The target is an acyl carrier protein from Streptomyces.

Target sequence: MSEHSESYDTVVSVLVGKFQFVRDDLSPEVTVEEVGLDSLGRAEFALCLRQETGVAQDEDGLTGESTLADVARALAS

Starting antibody Fv, numbered sequentially along each chain: VH: QVQLQESGPGLVAPSQSLSITCTVSGFSLTSYAVNWVRQPPGKGLEWLGMIFIPGETEYNSALKSRLSISKDNSKSQVFLKMNSLHTDDTARYYCARQQFAALAYWGQGTTVTVSS VL: DIVLTQSPASLSASVGETVTITCRASGNINDFLAWYQQKQGKSPQLLVYYASNLYDGVPSRFSGSGSGTQYSLKINSLQPDDFGSYYCQHSFLGSTFGGGTKLEIK

A model of the two together, with the target as the first chain:
Amino acid sequence: MSEHSESYDTVVSVLVGKFQFVRDDLSPEVTVEEVGLDSLGRAEFALCLRQETGVAQDEDGLTGESTLADVARALAS
Amino acid sequence: QVQLQESGPGLVAPSQSLSITCTVSGFSLTSYAVNWVRQPPGKGLEWLGMIFIPGETEYNSALKSRLSISKDNSKSQVFLKMNSLHTDDTARYYCARQQFAALAYWGQGTTVTVSS
Amino acid sequence: DIVLTQSPASLSASVGETVTITCRASGNINDFLAWYQQKQGKSPQLLVYYASNLYDGVPSRFSGSGSGTQYSLKINSLQPDDFGSYYCQHSFLGSTFGGGTKLEIK
Repeated sequence: MSEHSESYDTVVSVLVGKFQFVRDDLSPEVTVEEVGLDSLGRAEFALCLRQETGVAQDEDGLTGESTLADVARALAS
Repeated sequence: QVQLQESGPGLVAPSQSLSITCTVSGFSLTSYAVNWVRQPPGKGLEWLGMIFIPGETEYNSALKSRLSISKDNSKSQVFLKMNSLHTDDTARYYCARQQFAALAYWGQGTTVTVSS
Repeated sequence: DIVLTQSPASLSASVGETVTITCRASGNINDFLAWYQQKQGKSPQLLVYYASNLYDGVPSRFSGSGSGTQYSLKINSLQPDDFGSYYCQHSFLGSTFGGGTKLEIK
């Protein structure tokens, strides 16, 4: 399994498990805003990702326009 | 399939250092954090610490002065070192992959006995 | 450091009964709580993550609930296979395990 697929699984796991989004509504091409996260939700999402991975998201690095694939790519080191 | 396997010394004398290697397969250390947990015979689970994707670590505060966790991403290995061993450090030592803010995949563990 | 107080320390119950194990945190852990089952001689197995999500393959008679500082694991209709030890774990700003609950089936 590629690093991108593994990191994407992490993104989906947080969105489904912590934020209760529906897995079938998520795809790599959907943006964070389209999923339904506002600025406060994006801050909480960034915190959950950091708690999971240790990878910090910059204040401007995770925007509503970021796709789930973009977020996943940023998690792999 | 995801696998983790611990390899350690078995028997170690008090005051010496413990080194355990966790070899992983089926996933990349650039994508998942790894935790260390121990269990003394007949007792509960004790979290020791973890290493995150970028290489930063967190440790059990009671043991922090004696612990060091590191990894080699290219070899798919995570390392635990514990200094100044006591007989109370006798335990089964596990590594586990983090997912869901939890430990979904565990190694089988390796027993370390600290005895004179 | 956040301390998890798990109760009871031991529990005996009959097949078919419903049991509840509790885990109390000394501070808010924001649902970063997991439950594990450990059978004798085996590695722990994840049952529940993020307080209430059932891990894949875990029977639906297991359920997690709670929020803030109070969390529970409920096992409906106990089966002989449920014998073993249970642990809670938080992963909010570091990590700690609860002291464990030994479940003995009568």

Every structure described here, and every gain, loss or tie, was computed rather than measured.

The first step changed VH Ser31 to Arg and VL Tyr50 to Phe, and the variant scored below the starting design, which remained the incumbent. In CDR-H1, the serine had hydrogen-bonded to target Glu6. Arginine bonded to that residue's backbone and formed a salt bridge with target Asp9, but neighbouring VH Thr30 lost its hydrogen bond to target Glu3. In CDR-L2, phenylalanine lay against target Gly17 and Lys18 as tyrosine had. Matching a charge was not enough to make the pair favourable.

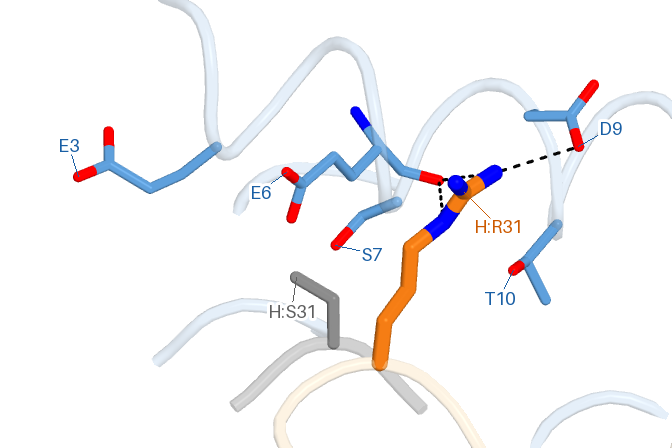
VH Ser31 to Arg near target Glu3, Glu6 and Asp9, with the old side chain gray, the new one orange and target residues blue. These views use one predicted model apiece and draw its polar contacts as dashes; some don't hold up in repeat predictions, and the text doesn't count them.

Step 2 combined VH Phe100 to Gly, VL Ser91 to Asn and VL Leu93 to Phe. It was predicted to bind far worse, and the incumbent stood. The CDR-H3 phenylalanine had rested against target Ser13 while its backbone bonded to target Glu52; the two CDR-L3 residues had only grazed target Gln51. The variant could not be placed reliably, though glycine may have loosened a central loop.

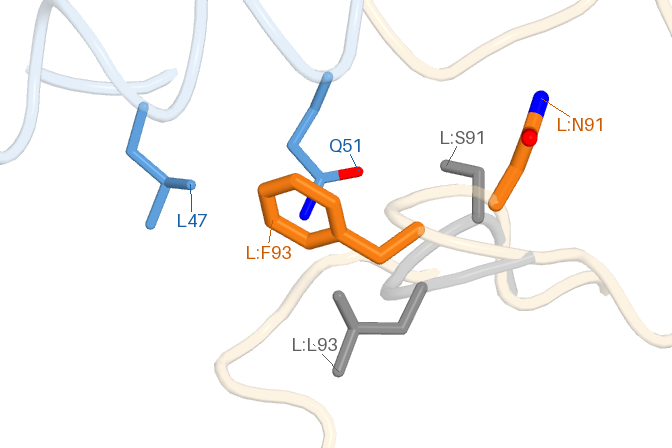
VL Leu93 to Phe and Ser91 to Asn, laid onto the earlier pose beside target Leu47 and Gln51.

In step 3, VH Tyr32 to Leu and VL Phe32 to Leu were together predicted to weaken binding and were dropped. The tyrosine had lain against target Glu6, and the phenylalanine against target Lys18 and Gln51. The leucines merely brushed target Thr10 and Gln51, respectively, suggesting that they gave up the rings' contact surface without supplying anything in return.

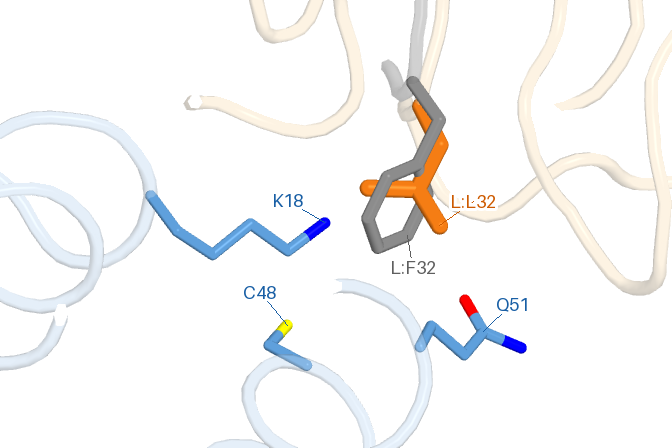
VL Phe32 to Leu beside target Lys18, Cys48 and Gln51.

Step 4, VH Tyr32 to Ser with VL Tyr50 to Ser, scored far below the incumbent. It removed the rings that had covered target Glu6, Gly17 and Lys18, and no dependable pose emerged. Serine retained a hydroxyl but probably had too little reach or surface to stand in for tyrosine.

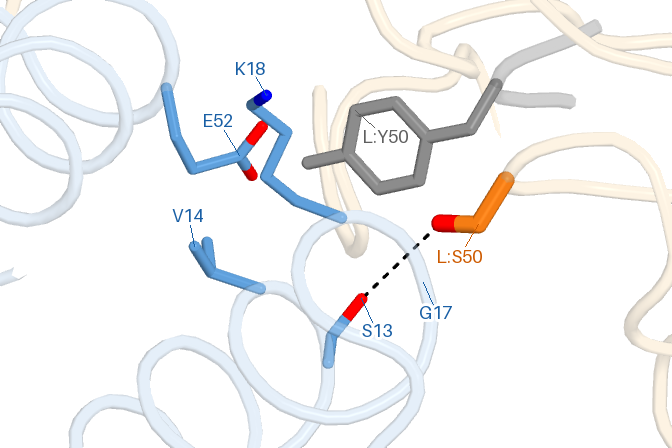
VL Tyr50 to Ser near target Ser13, Gly17 and Lys18.

Step 5 changed VH Ile53 to Val and VH Phe100 to Asn. This design was predicted to bind better and became the incumbent. In CDR-H2, valine kept the backbone-to-backbone hydrogen bond with target Thr53 and the packing against target Thr53 and Val55. Asparagine likewise preserved the contacts with target Ser13 and Glu52, and VL Phe32 gained contact with target Cys48. Such similar contacts did not explain the gain, although an amide plausibly suited these polar neighbours.

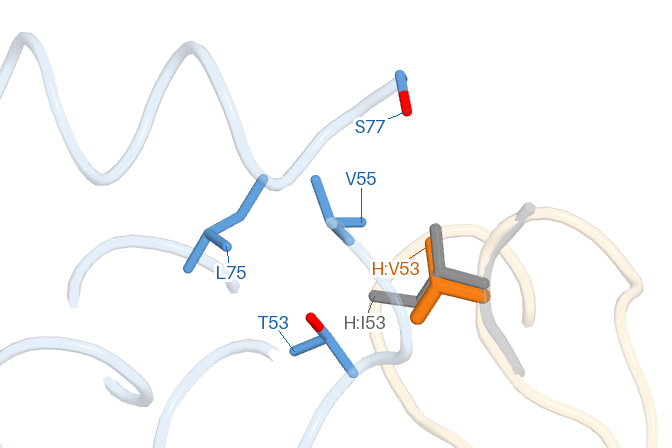
VH Ile53 to Val beside target Thr53, Val55 and Leu75.

Step 6 paired VH Ser31 to Leu with the reversion of VH Asn100 to Phe. The pair was predicted to weaken binding, so neither change was kept. Leucine touched target Glu3, Glu6 and Ala76 but could not reproduce serine's hydrogen bond to Glu6, and the backbone of VH Ser28 lost its bond to the same glutamate. Phenylalanine made the same contacts as asparagine. Trading polar bonds for hydrophobic contact on an acidic patch may have been costly.

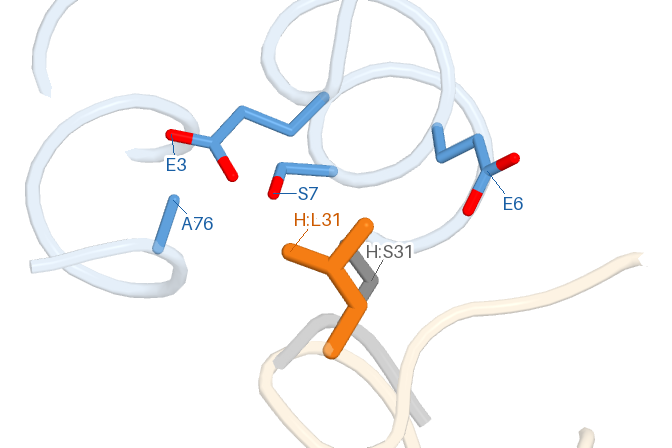
VH Ser31 to Leu among target Glu3, Glu6, Ser7 and Ala76.

For step 7, the changes were VH Tyr32 to Leu, VL Tyr50 to Ser and VL Ser91 to Asp, and the result scored far below the incumbent. As in step 4, both tyrosines were gone and the binding position was uncertain. The added charge near target Gln51 could not be judged separately.

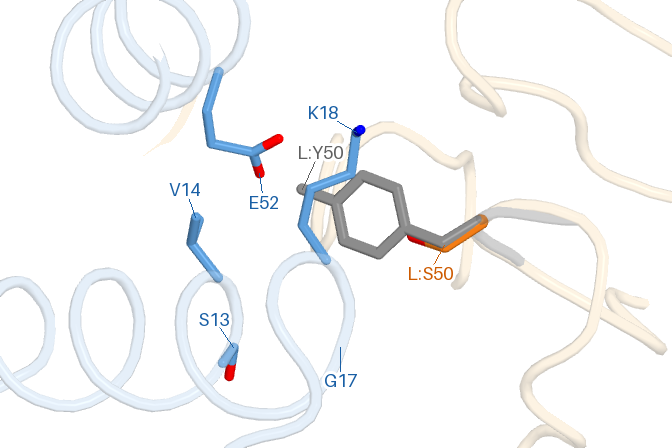
VL Tyr50 to Ser, laid onto the earlier pose near target Gly17 and Lys18.

Step 8 introduced VH Ala101 to Leu and VL Phe32 to Asn, which were predicted to strengthen binding and were both carried forward. In CDR-H3, leucine kept the backbone bond to target Glu52 and added packing against target Gln51, although VH Gln98 lost its bond to the Gln51 backbone. In CDR-L1, asparagine replaced the ring's contacts with target Lys18 and Cys48 by a hydrogen bond to the lysine. The ring was thus dispensable here, perhaps because an amide could engage the lysine as the leucine of step 3 could not.

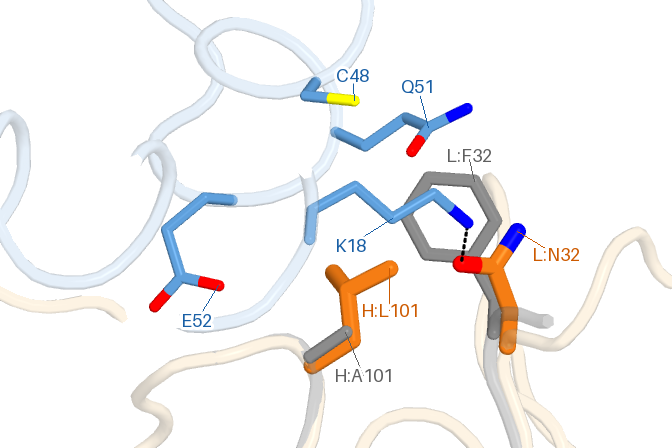
VL Phe32 to Asn and VH Ala101 to Leu, with target Lys18, Cys48, Gln51 and Glu52.

With VH Phe27 to Ser, VH Ser31 to Arg and VL Tyr50 to Arg, step 9 was predicted to bind far worse than the new incumbent. No trustworthy pose was found. Arginine at VL position 50 may have been repelled by target Lys18. VH Phe27 had hardly reached target Glu6, but such a ring often supports CDR-H1 from within, so its loss may also have mattered.

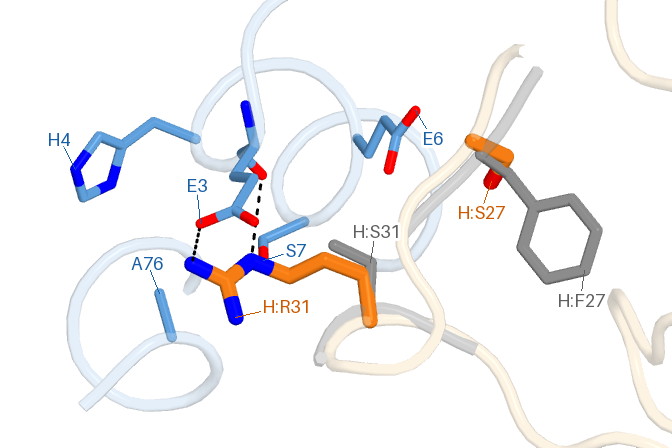
VH Ser31 to Arg and Phe27 to Ser near target Glu3, Glu6 and Ser7.

Step 10 changed VH Glu56 to Gln and VL Leu93 to Gly and scored about level with the incumbent, which was retained. Glutamine hydrogen-bonded to the backbone of target Gly54, which glutamate had only skimmed. The glycine backbone bonded to target Gln51, where leucine had made no lasting contact, and VH Asn100 gained a bond to target Ser13. The contacts did not reveal why these additions brought no benefit.

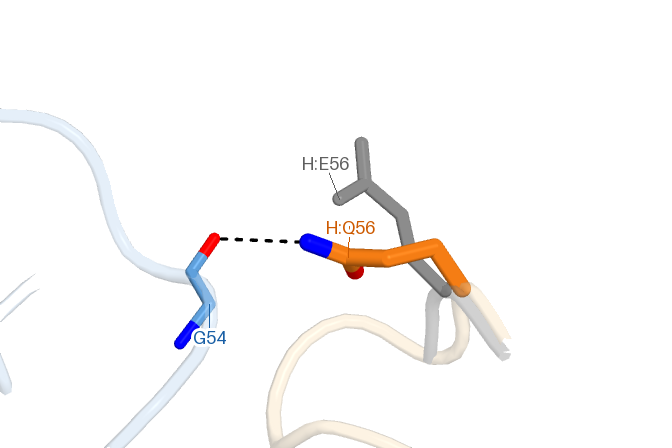
VH Glu56 to Gln beside target Gly54.

In step 11, VH Ser31 to Gly, VH Glu56 to Ile and VL Tyr50 to Leu were predicted to weaken binding greatly and were discarded. Glycine lost hold of target Glu6, while isoleucine and leucine made only glancing contact with target Gln51 and Gly17, respectively. The pose shifted, and the VH Gln99 backbone no longer bonded to target Glu52. Weakening two separate footholds may have let the antibody slide.

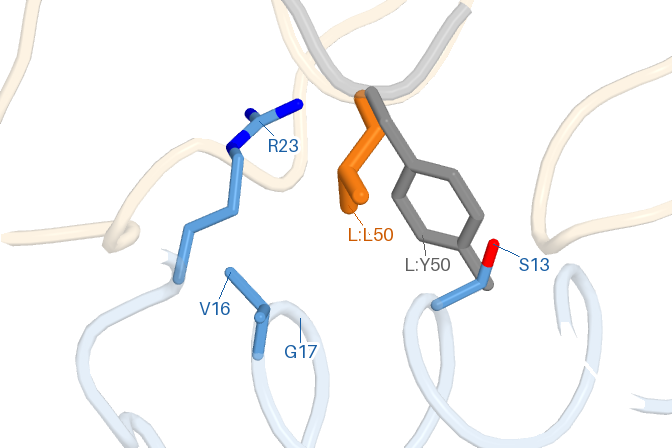
VL Tyr50 to Leu near target Ser13, Gly17 and Arg23, with the old binder laid onto the new pose.

Step 12 changed VH Ser28 to Met and VH Tyr32 to Met, giving a design that scored below the incumbent. Met28 kept the backbone bond to target Glu6 and added packing against target Glu3 and Glu6. Met32 still touched Glu6 but lacked the hydrogen bond that tyrosine made to target Asp9 in the incumbent. Nonpolar side chains again seemed a poor exchange on this acidic surface, though contacts also rearranged elsewhere.

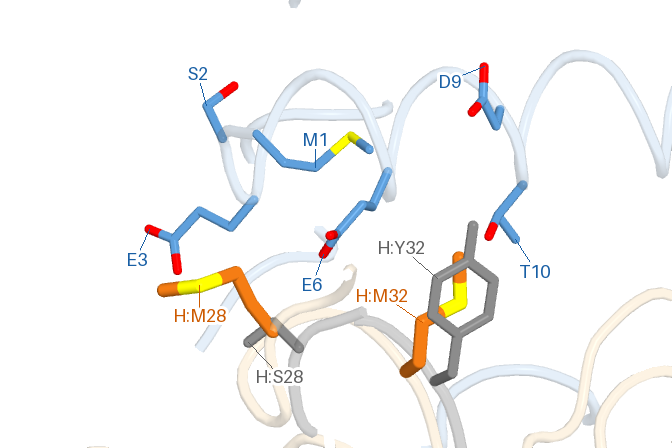
VH Ser28 to Met and Tyr32 to Met near target Glu3, Glu6 and Asp9.

Step 13 brought together VH Thr30 to Pro, VH Ser31 to Leu and VL Tyr50 to Asp. It was predicted to bind far worse and was set aside. Proline and leucine gave up the hydrogen bonds to target Glu3 and Glu6. Aspartate formed a salt bridge with target Lys18 but no longer covered target Gly17, and backbone bonds from VL Asn30 to the lysine and from VH Gln99 to target Glu52 disappeared. The new ion pair apparently could not offset these losses.

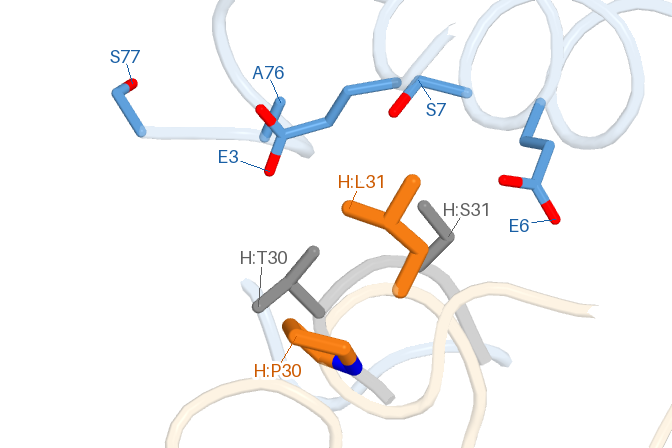
VH Ser31 to Leu and Thr30 to Pro near target Glu3, Glu6 and Ala76.

VH Phe27 to Lys and VL Tyr50 to Thr, in step 14, scored far below the incumbent. Lysine found no stable partner despite the acidic residues nearby. The antibody adopted a different pose, in which threonine met target Ser13 and bonded to target Arg23 instead of covering Gly17 and Lys18. This was consistent with the tyrosine, the phenylalanine or both helping to set the orientation.

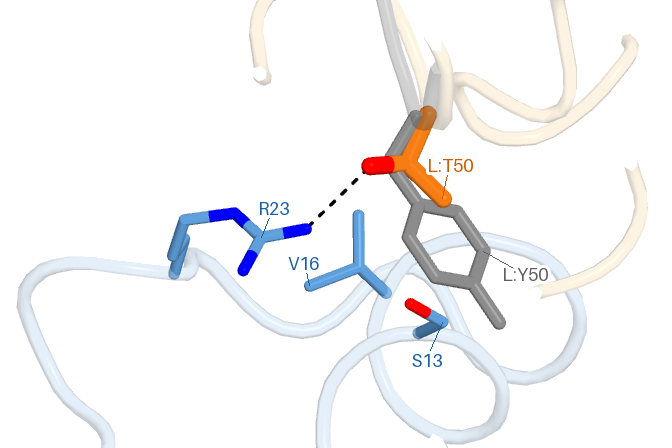
VL Tyr50 to Thr near target Ser13, Val16 and Arg23, with the old binder laid onto the new pose.

Step 15 changed VH Ser28 to His, VH Glu56 to Gln and VL Phe92 to Glu. The combination was predicted to bind better and became the incumbent. Histidine kept serine's backbone bond to target Glu6, added hydrogen bonds to that glutamate and to the target Met1 backbone, and nestled against target Ser2, Glu3 and Glu6. Glutamine again bonded to target Gly54, and VH Asn100 to target Ser13, while the VL glutamate largely gave up phenylalanine's contact with target Gln51. Since Gln56 had appeared in the tie at step 10, the polar histidine ring was a plausible source of the gain, but it was never tested alone.

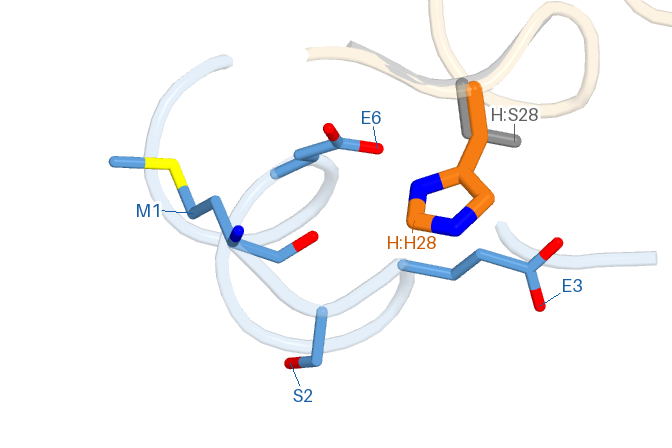
VH Ser28 to His beside target Met1, Ser2, Glu3 and Glu6.

In step 16, VH Ala33 to Met, VL Tyr50 to Trp and VL Asn53 to Trp were predicted to weaken binding sharply, leaving the incumbent in place. Methionine pressed against target Glu52 and Thr53, where alanine had made little contact. Trp50 extended its reach to target Ser13 and Val14, and Trp53 replaced a hydrogen bond to the target Gly17 backbone with packing. Meanwhile VH Phe52 lost contact with target Thr53, and VH Gln56 and Gln98 lost their bonds to the target backbone. The extra bulk may have wedged the surfaces apart.

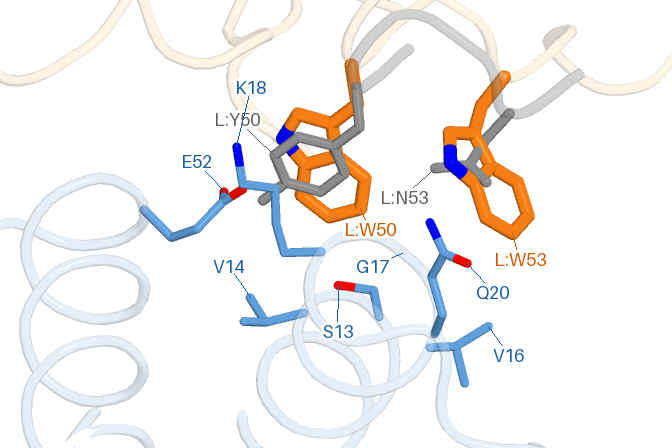
VL Tyr50 to Trp and Asn53 to Trp, with target Ser13, Val14, Gly17 and Lys18.

Step 17, VH Phe52 to Gln with VH Val53 to Leu, was predicted to bind about as well as the incumbent and did not replace it. Glutamine preserved the ring's contacts with target Thr53 and Gly54 and added a bond to the target Gln51 backbone. Leucine reproduced valine's backbone bond and packing. This part of CDR-H2 appeared tolerant as long as those contacts survived.

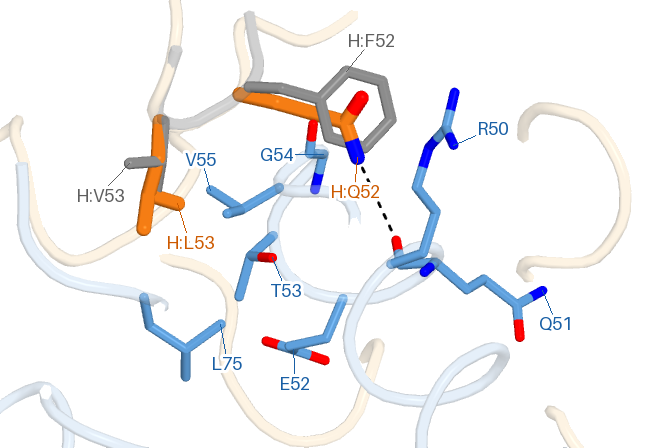
VH Phe52 to Gln and Val53 to Leu beside target Gln51, Thr53, Gly54 and Val55.

Step 18 made the changes VH Ala33 to Leu and VL Tyr50 to Ser, and it scored far below the incumbent. Serine scarcely reached target Gly17 and no longer covered Lys18. Leucine lay against target Glu52 and Thr53, and VH Tyr32 regained a bond to target Asp9, but VH Gln98 and Asn100 lost their bonds to the target Glu52 backbone and Ser13, respectively. As in step 16, a larger residue at VH position 33 may have crowded CDR-H3.

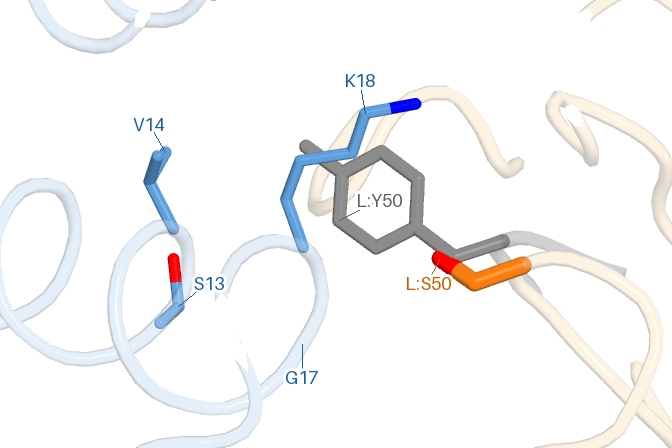
VL Tyr50 to Ser near target Ser13, Val14, Gly17 and Lys18.

The best design was therefore that of step 15, which had a confidently modelled interface and was predicted to bind far better than the start. It carried VH His28, Val53, Gln56, Asn100 and Leu101, with VL Asn32 and Glu92.

Final sequence: VH: QVQLQESGPGLVAPSQSLSITCTVSGFHLTSYAVNWVRQPPGKGLEWLGMIFVPGQTEYNSALKSRLSISKDNSKSQVFLKMNSLHTDDTARYYCARQQNLALAYWGQGTTVTVSS VL: DIVLTQSPASLSASVGETVTITCRASGNINDNLAWYQQKQGKSPQLLVYYASNLYDGVPSRFSGSGSGTQYSLKINSLQPDDFGSYYCQHSELGSTFGGGTKLEIK

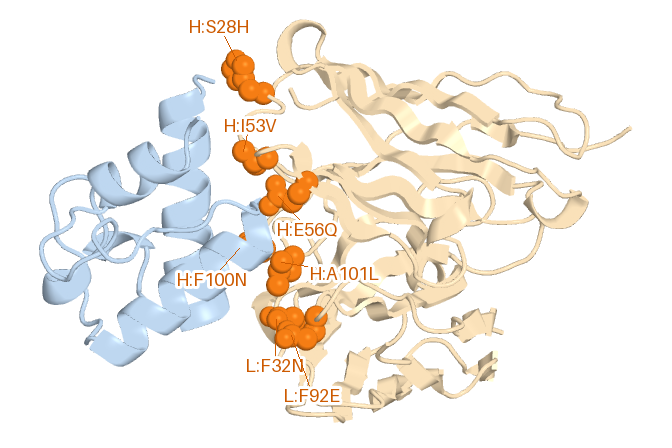
The final complex, with the target pale blue, the binder pale orange and side chains that differ from the start as orange spheres.

The predictions favoured a binder that held three patches of the target, although no change was tested singly. At the acidic amino terminus, around Glu3 and Glu6, they favoured neutral hydrogen-bonding side chains: VH His28, Thr30, Ser31 and Tyr32. Every variant that replaced Ser31 or Tyr32 scored lower, even with a new salt bridge.

Along target Gln51 to Val55, the favoured designs relied on backbone hydrogen bonds from VH positions 53 and 99 to 101, supported by VH Gln98. They had an aliphatic residue at VH 53, a small amide at VH 100 beside target Ser13, leucine at VH 101 and a small residue at VH 33, while VH 52 appeared to accept glutamine as well as phenylalanine.

At target Gly17 and Lys18, the predictions favoured VL Tyr50, probably because its flat ring fitted the helix surface exposed by glycine, with VL Asn30, Asn32 and Asn53 supplying hydrogen bonds around it. All variants that replaced this tyrosine scored lower, and only the one with phenylalanine escaped a large drop. The changes to avoid, by these predictions, were those that removed or enlarged that ring, or added bulk or charge at the expense of existing hydrogen bonds.